# Sequence changes in a nanobody against the small ribosomal subunit protein bS6 of Candidatus Collierbacteria

The target is the small ribosomal subunit protein bS6 from Candidatus Collierbacteria, and the binder is a nanobody. Residues are numbered sequentially along each chain.

Target sequence: METQYELIALFPTKMNDIMAEKTLADLSKASKFKVVEVDKWGIKQLAYPIKKETKAYYLRLVIEGGDTKTLANSLKLDESLLRHLLVKSDAKVPAKKAVKVGKETK

Starting nanobody sequence: QVQLVQSGGGLVQAGGSLRLSCAASVRLSSFSLMGWYRQAPGKQRELVADIIIGGIAAYADSGKGRFTISRDNAKNTVYLQMNRLKPEDTAVYYCHAKYRGASGAEAWGQGTQVTVSS

The two are predicted to dock like this:
């Protein structure tokens, strides 16, 4: 079973979502990670500015099997990011989603 | 199943303050994201505030400058401090968490009523 990692990245809002996703996916794959899940959390107003930006586009990936040192270095060198977090995933997750599958109006 | 247990709601006059609490049955580091949503009668549930595992917080426009999300990792608890409350803030407030990992698992608190009278 491959170790999974949570990758959360914040991008400037001028970067479109397709380019942001491609940037993170490409960096992850170059570090030999498989992209397991992509969550587009969207644009949010930050509590405090980051690199003069008051808003950020949030993107979350779950990735596995790669070289975390290589990825961390690549993320640190990538000037297009406002912030990133790379953390190991907890293997103890609930078996069922909290989202109600049969009810789509929330 | 993780439990998110909410407290701190109630009735308050306009201009007042309330602090909502949400205690988790697991360490907060188990979640990639925690936050607060609200739902007023006849309206869709909307985000109020959230905070990611690394501590970066964000807010919806409706509470900007009045609401503060925070957490106490030692108590496995997330807070929403609501100041200068308005009648339009009247809603049921829900604590929400997304687990880390690929399961897509989420947890919701039981909801707490906040009523702001004029």
């Amino acid at each position: 079973m491959e170790t999974q990692y949570e990758l959360i990245a914040l991008f400037p809002t001028k970067m479109n979502d397709i380019m942001a996703e491609k940037t993170l996916a490409d960096l992850s794959k170059a570090s030999k990670f498989k992209v397991v899940e992509v969550d587009k959390w969207g644009i949010k107003q930050l509590a405090y500015p980051i690199k003069k930006e008051t808003k950020a586009y949030y993107l979350r990936l779950v990735i596995e099997g790669g070289d975390t040192k290589t990825l961390a270095n690549s993320l640190k060198l990538d000037e297009s990011l406002l912030r990133h977090l790379l953390v190991k995933s907890d293997a103890k997750v609930p078996a069922k989603k909290a989202v109600k599958v049969g009810k789509e109006t929330k | 199943q993780v439990q998110l247990v909410q407290s701190g709601g109630g009735l308050v006059q306009a201009g007042g303050s309330l602090r909502l609490s949400c205690a988790a049955s697991v360490r907060l580091s188990s979640f990639s994201l925690m936050g607060w949503y609200r739902q007023a009668p006849g309206k869709q549930r909307e985000l109020v505030a959230d905070i990611i595992i690394g501590g970066i917080a964000a807010y919806a426009d409706s509470g900007k400058g009045r609401f503060t999300i925070s957490r106490d990792n030692a108590k496995n608890t997330v807070y929403l401090q609501m100041n200068r409350l308005k009648p339009e803030d009247t809603a049921v407030y829900y604590c929400h968490a997304k687990y880390r990992g690929a399961s897509g698992a989420e947890a919701w608190g039981q909801g707490t009523q906040v009523t702001v009278s004029s």

Every structure and every ranking below was computed; none was measured.

## Trial 1: A57P + A58S + K98R

The first trial combined three swaps in the nanobody, A57P and A58S in CDR2 and K98R in CDR3, and the result ranked worse than the baseline, which at this point was the starting design. A57 had paired backbone to backbone with target A47; P57 only rested against A47. S58 stayed against target K44, as A58 had. R98 formed a salt bridge with target D39 but also sat near the like-charged R60. The pose shifted, and binder D50 lost its packing against K44. Proline is poorly suited to backbone pairing, which may have contributed, but the three swaps were not separated. The baseline was unchanged.

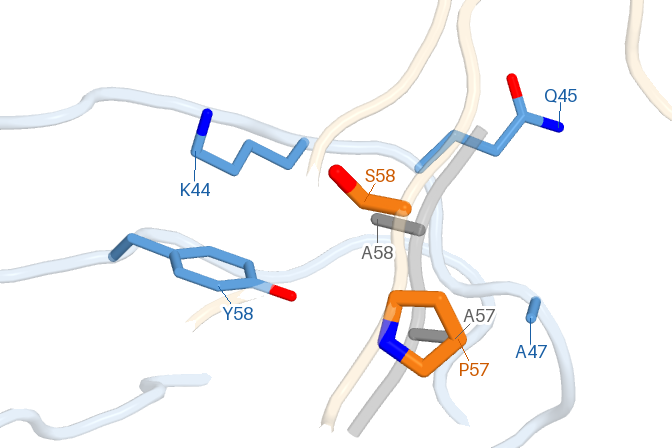
Close-up of A57P and A58S, with the old side chains in gray, the new ones in orange and target residues K44, Q45, A47 and Y58 in blue. Each close-up shows one of several predicted models, with close polar atoms joined by dashes; a bond that most other predictions lack is treated as absent in the text.

## Trial 2: I53L

I53L, a single swap in CDR2, ranked about the same as the baseline. I53 had lain against target V87, whereas L53 lay against L85 instead. Both side chains are greasy and similar in size, so exchanging one aliphatic neighbor for another probably cost little and gained little. The swap was not carried forward.

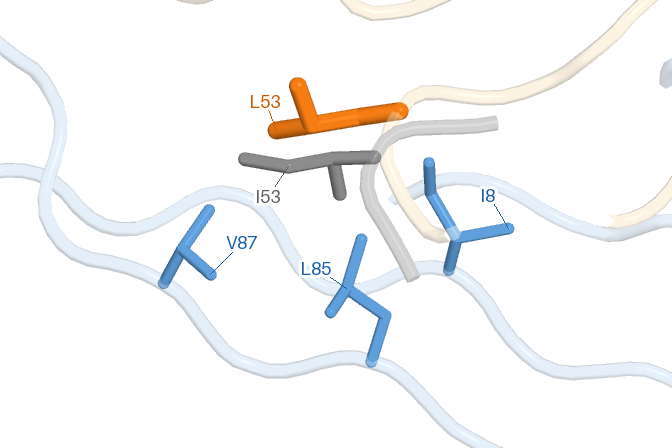
Close-up of I53L with target residues I8, L85 and V87.

## Trial 3: S30N + I56R + R100Y

S30N in CDR1, I56R in CDR2 and R100Y in CDR3 were made together, and the variant ranked far worse than the baseline. In the baseline, S30 had no lasting contact with the target. I56 sat against target L10 and R83, while R100 lay against E6 and used its side chain to hydrogen-bond to the backbone of K88. With all three swaps in place, the modelling gave no binding pose that could be trusted, so there are no new contacts to compare. One plausible problem is that R56 would bring a positive charge toward R83, which is also positive, though the trial cannot assign blame to any one swap. The baseline stayed in place.

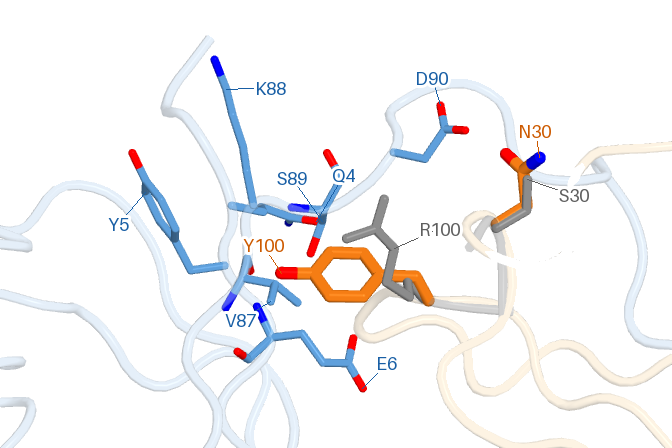
Close-up of S30N and R100Y, with the variant laid onto the earlier design's pose, and target residues Q4, Y5, E6, V87, K88, S89 and D90.

## Trial 4: D50V + A57L + Y59E

Three CDR2 swaps were combined here: D50V, A57L and Y59E. The variant fell far below the baseline in the ranking. D50 had held a salt bridge with target K44, A57 had paired through its backbone with A47, and Y59 had paired through its backbone with Q45 while its ring lay against A47. Again the prediction did not settle on a dependable pose. Valine has no charge with which to replace the D50–K44 salt bridge, a likely part of the loss, but the other two swaps may have mattered as well. None of the three was kept.

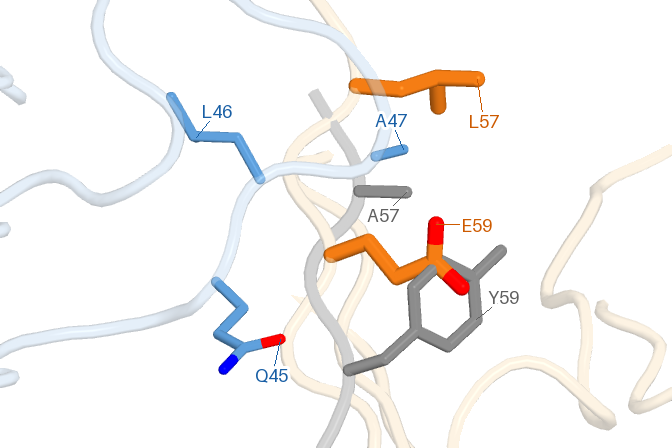
Close-up of A57L and Y59E, with the variant laid onto the earlier design's pose, and target residues Q45, L46 and A47.

## Trial 5: S103G

S103G, in CDR3, ranked better than the baseline and became the new one. S103 had made only slight contact with target E37 and V93. G103 formed a hydrogen bond from its backbone to E37, and nearby R100 gained a salt bridge with target D90. These added polar contacts, one of them between opposite charges, offer a reasonable explanation for the improvement, especially as the serine side chain had contributed little.

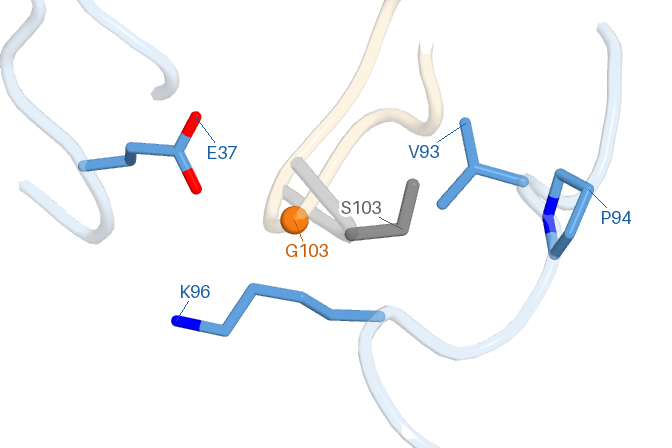
Close-up of S103G with target residues E37, V93, P94 and K96.

## Trial 6: G101D

The next swap was G101D, also in CDR3, and it ranked worse than the baseline. The backbone of G101 had hydrogen-bonded to both target E6 and target R60; D101 kept only the bond to R60. Other contacts moved in both directions: S32 gained a hydrogen bond to E6 and the backbone of R100 gained one to R60, while D61 lost its hydrogen bond to Q45. Aspartate and E6 are both negatively charged, so repulsion between them may explain the lost bond and some of the decline. G101 was retained.

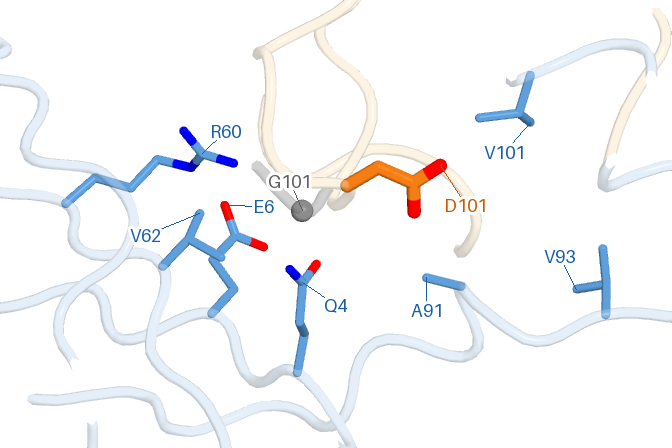
Close-up of G101D with target residues Q4, E6, R60, V62, A91, V93 and V101.

## Trial 7: L33S + I56V + A102T

One swap in each CDR, L33S, I56V and A102T, gave a variant that ranked worse than the baseline. S33 still touched target W41, as L33 had. I56 had been lodged against L10, I50 and R83, but V56 made only light contact with L10, L46, Y58 and R83. T102 gave up A102's contact with V62, resting on V36 and hydrogen-bonding to Q4 instead. Binder I52 also moved against W41. Serine offers the W41 ring far less greasy surface than leucine does, which could be part of the cause, but the swaps were tested only as a group. The baseline carried on unchanged.

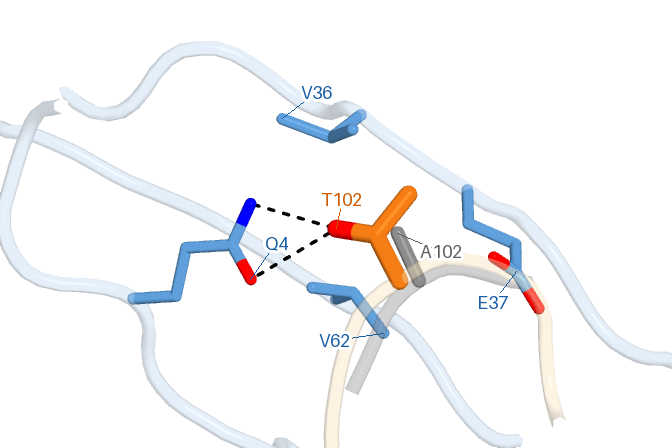
Close-up of A102T with target residues Q4, V36, E37 and V62.

## Trial 8: S32K

S32K, in CDR1, ranked far worse than the baseline. S32 had sat against target E6. Lysine might have been expected to suit that acidic residue, yet no reliable pose emerged for the variant. Target R60 lies in the same area, and a second positive charge near it may have been unfavorable; without a trustworthy pose, this remains a guess. S32 stayed.

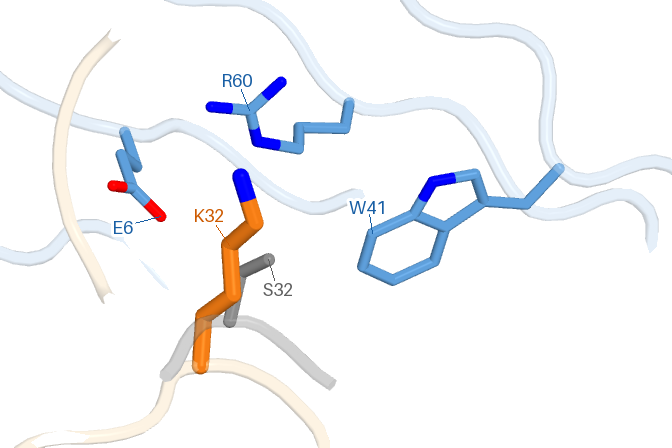
Close-up of S32K with target residues E6, W41 and R60.

## Trial 9: R100Y

This trial tested R100Y alone, one of the swaps from trial 3, and it ranked worse than the baseline. R100 had rested on target E6, hydrogen-bonded through its side chain to the backbone of K88 and formed a salt bridge with D90. Y100 kept contact with E6 and added V87, but lost both polar links. S32 gained a hydrogen bond to E6, while A102 came away from V62. Tyrosine is neutral and cannot replace arginine's salt bridge to D90, which probably accounts for at least part of the drop. R100 was kept.

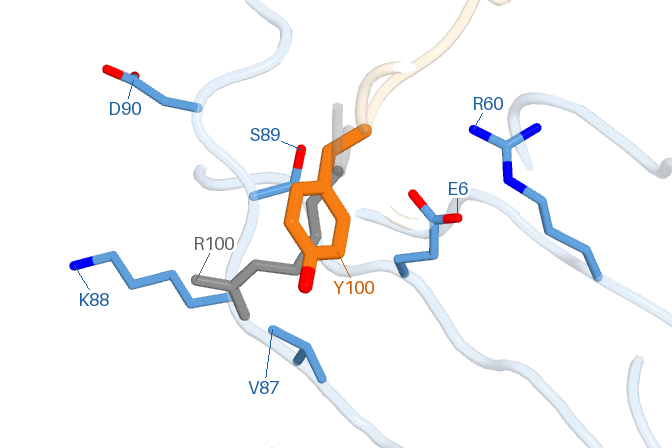
Close-up of R100Y with target residues E6, R60, V87, K88, S89 and D90.

## Trial 10: Y59S

Y59S, in CDR2, ranked better than the baseline and was carried forward. S59 preserved the backbone pairing with target Q45 but gave up the tyrosine's packing against A47. Elsewhere, K64 lost its hydrogen bond to the backbone of L46. The listed contacts therefore shrank while the ranking rose, and they do not explain the gain. They do show that the pairing with Q45 does not require an aromatic side chain.

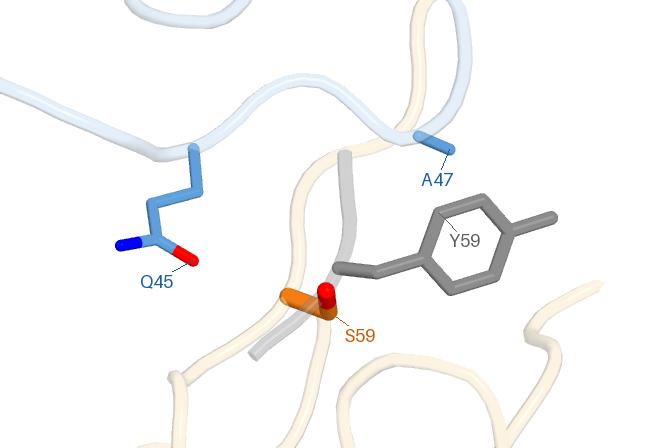
Close-up of Y59S with target residues Q45 and A47.

## Trial 11: E106Q

With E106Q, near the end of CDR3, the ranking was about the same as the baseline's. E106 had paired backbone to backbone with target K97, whereas Q106 held no lasting contact. Y99 also lost its packing against V93. That both could go without a clear change suggests that these contacts carried little weight in the prediction. E106 remained in the baseline.

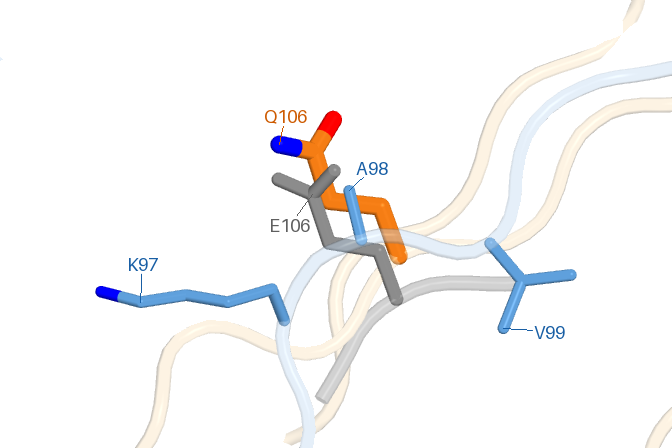
Close-up of E106Q with target residues K97, A98 and V99.

## Trial 12: S32Q

S32Q returned to the CDR1 position of trial 8 and ranked worse than the baseline. S32 now made only slight contact with target E6, I8, W41 and R60. Q32 lay against W41 and R60 and hydrogen-bonded to R60. Nearby, R100 gained a salt bridge with E6, and I52 moved from Y58 to W41. On paper these contacts look richer, so they do not account for the decline. Glutamine is larger than serine, as lysine is, and crowding is one possibility consistent with both trials. The serine was kept.

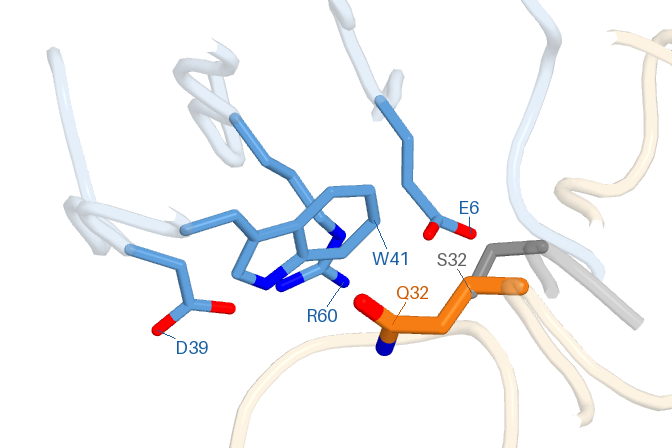
Close-up of S32Q with target residues E6, D39, W41 and R60.

## Trial 13: I52L

I52L, in CDR2, left the ranking about where the baseline stood. I52 had rested on target Y58; L52 reached I8, W41, Y58 and L85. Meanwhile K98 lost its salt bridge with D39, along with its unfavorable closeness to R60. The wider greasy contact may have been offset by the lost salt bridge. The baseline kept I52.

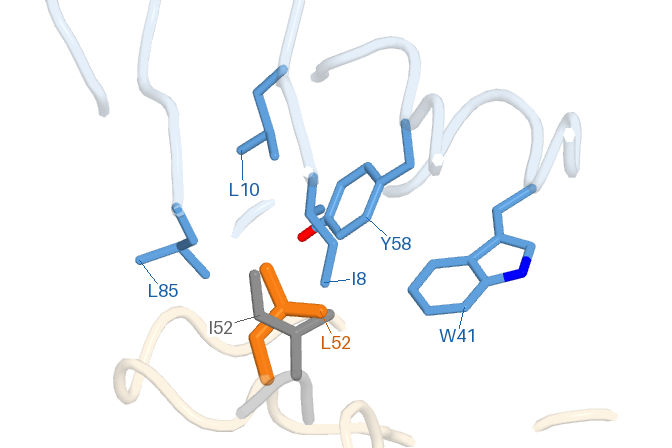
Close-up of I52L with target residues I8, L10, W41, Y58 and L85.

## Trial 14: A58S + Y99S + G103L

A58S in CDR2 was joined with Y99S and G103L in CDR3, and the combination ranked better than the baseline, so all three swaps were carried forward. S58 stayed against target K44, just as A58 had. Y99 had packed against V93 and P94, while S99 only brushed R60 and K92. L103 kept the backbone hydrogen bond to E37 that G103 had made. The pose also shifted. These contacts do not reveal the source of the improvement, and no single swap can claim it.

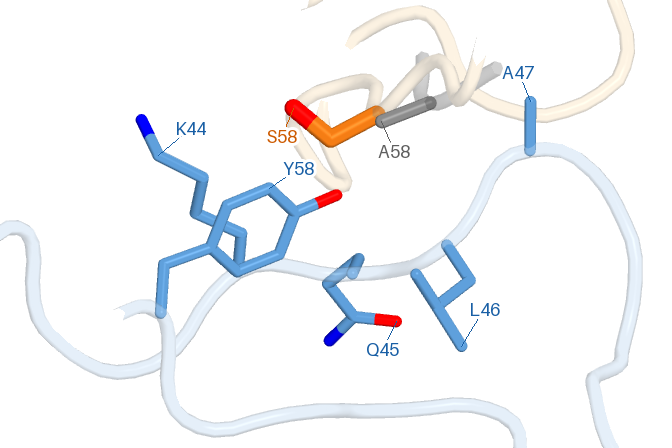
Close-up of A58S with target residues K44, Q45, L46, A47 and Y58.

## Trial 15: S99W

S99W put a large aromatic side chain into CDR3 and ranked worse than the baseline. S99 had only grazed target R60 and K92. W99 packed against P94, the pose shifted, and L103 came to rest on V93. Greasy contact grew, yet the ranking fell. Tryptophan's bulk may have forced an unfavorable adjustment, though the contacts alone do not prove it. S99 stayed.

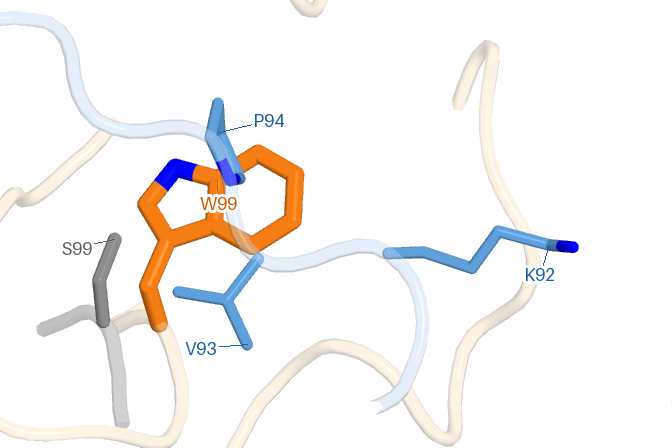
Close-up of S99W with target residues K92, V93 and P94.

## Trial 16: L33M

L33M, in CDR1, ranked about the same as the baseline. Both L33 and M33 lay against target W41. The pose shifted, and I52 lost its contact with I8. Leucine and methionine are both greasy and of similar size, which fits the lack of a clear difference. L33 was retained.

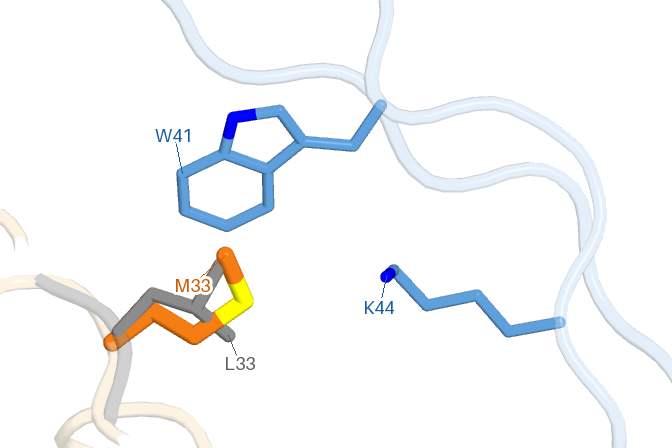
Close-up of L33M with target residues W41 and K44.

## Trial 17: I56T

The last swap, I56T in CDR2, again ranked about the same as the baseline. I56 had packed against target L10, I50 and R83; T56 instead hydrogen-bonded to R83. A polar link may have roughly made up for the lost greasy contact. The baseline kept I56.

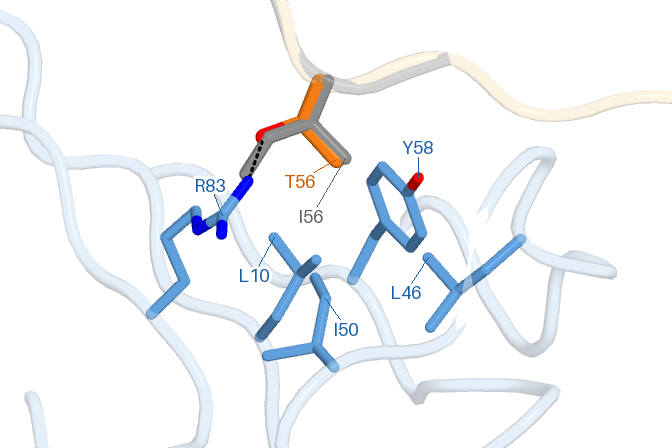
Close-up of I56T with target residues L10, L46, I50, Y58 and R83.

## Final design

The best design overall was the baseline set in trial 14. It differs from the start by A58S, Y59S, Y99S and S103L, the last reached by way of glycine, and it ranked far better than the starting design.

Final nanobody sequence: QVQLVQSGGGLVQAGGSLRLSCAASVRLSSFSLMGWYRQAPGKQRELVADIIIGGIASSADSGKGRFTISRDNAKNTVYLQMNRLKPEDTAVYYCHAKSRGALGAEAWGQGTQVTVSS

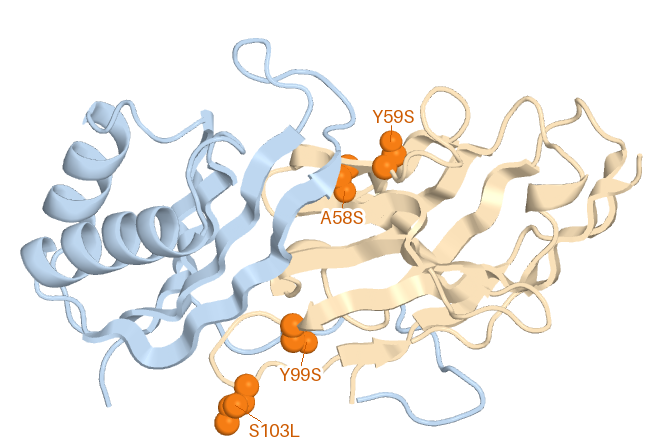
The whole final complex, with the target in pale blue, the binder in pale orange and the side chains that differ from the start shown as orange spheres.

## What this target wants from a binder

The predictions favor a greasy center with charged and backbone contacts around it. Position 33 should offer a greasy side chain to target W41: leucine and methionine ranked alike, while serine appeared only in a combination that ranked worse. Positions 52 and 53 accept either isoleucine or leucine beside residues such as Y58 and L85. Position 56 is more tolerant, since threonine matched isoleucine, but arginine there was part of a failed combination and is best avoided near R83.

Charge matters most clearly at position 100. Arginine can reach target E6, D90 and the backbone of K88, and replacing it with tyrosine alone ranked worse. D50 complements K44, and keeping it is sensible, although its loss was tested only alongside other swaps.

Several positions serve mainly through the backbone. G101 pairs with E6 and R60, and aspartate there ranked worse. A57 pairs with A47, and both combinations that altered it did poorly, without proving that it was the cause. S59 pairs with Q45 without needing an aromatic ring. Position 103 bonds to E37 as either glycine or leucine; glycine alone improved on serine, while leucine's own share is unknown.

Small side chains are favored at two further sites. Serine at 32 outranked both lysine and glutamine. Serine at 99 outranked tryptophan, while its advantage over tyrosine was seen only in a combination. The broader caution is that added contact is not always rewarded: S32Q and S99W both gained contacts and ranked worse, whereas Y59S lost some and ranked better.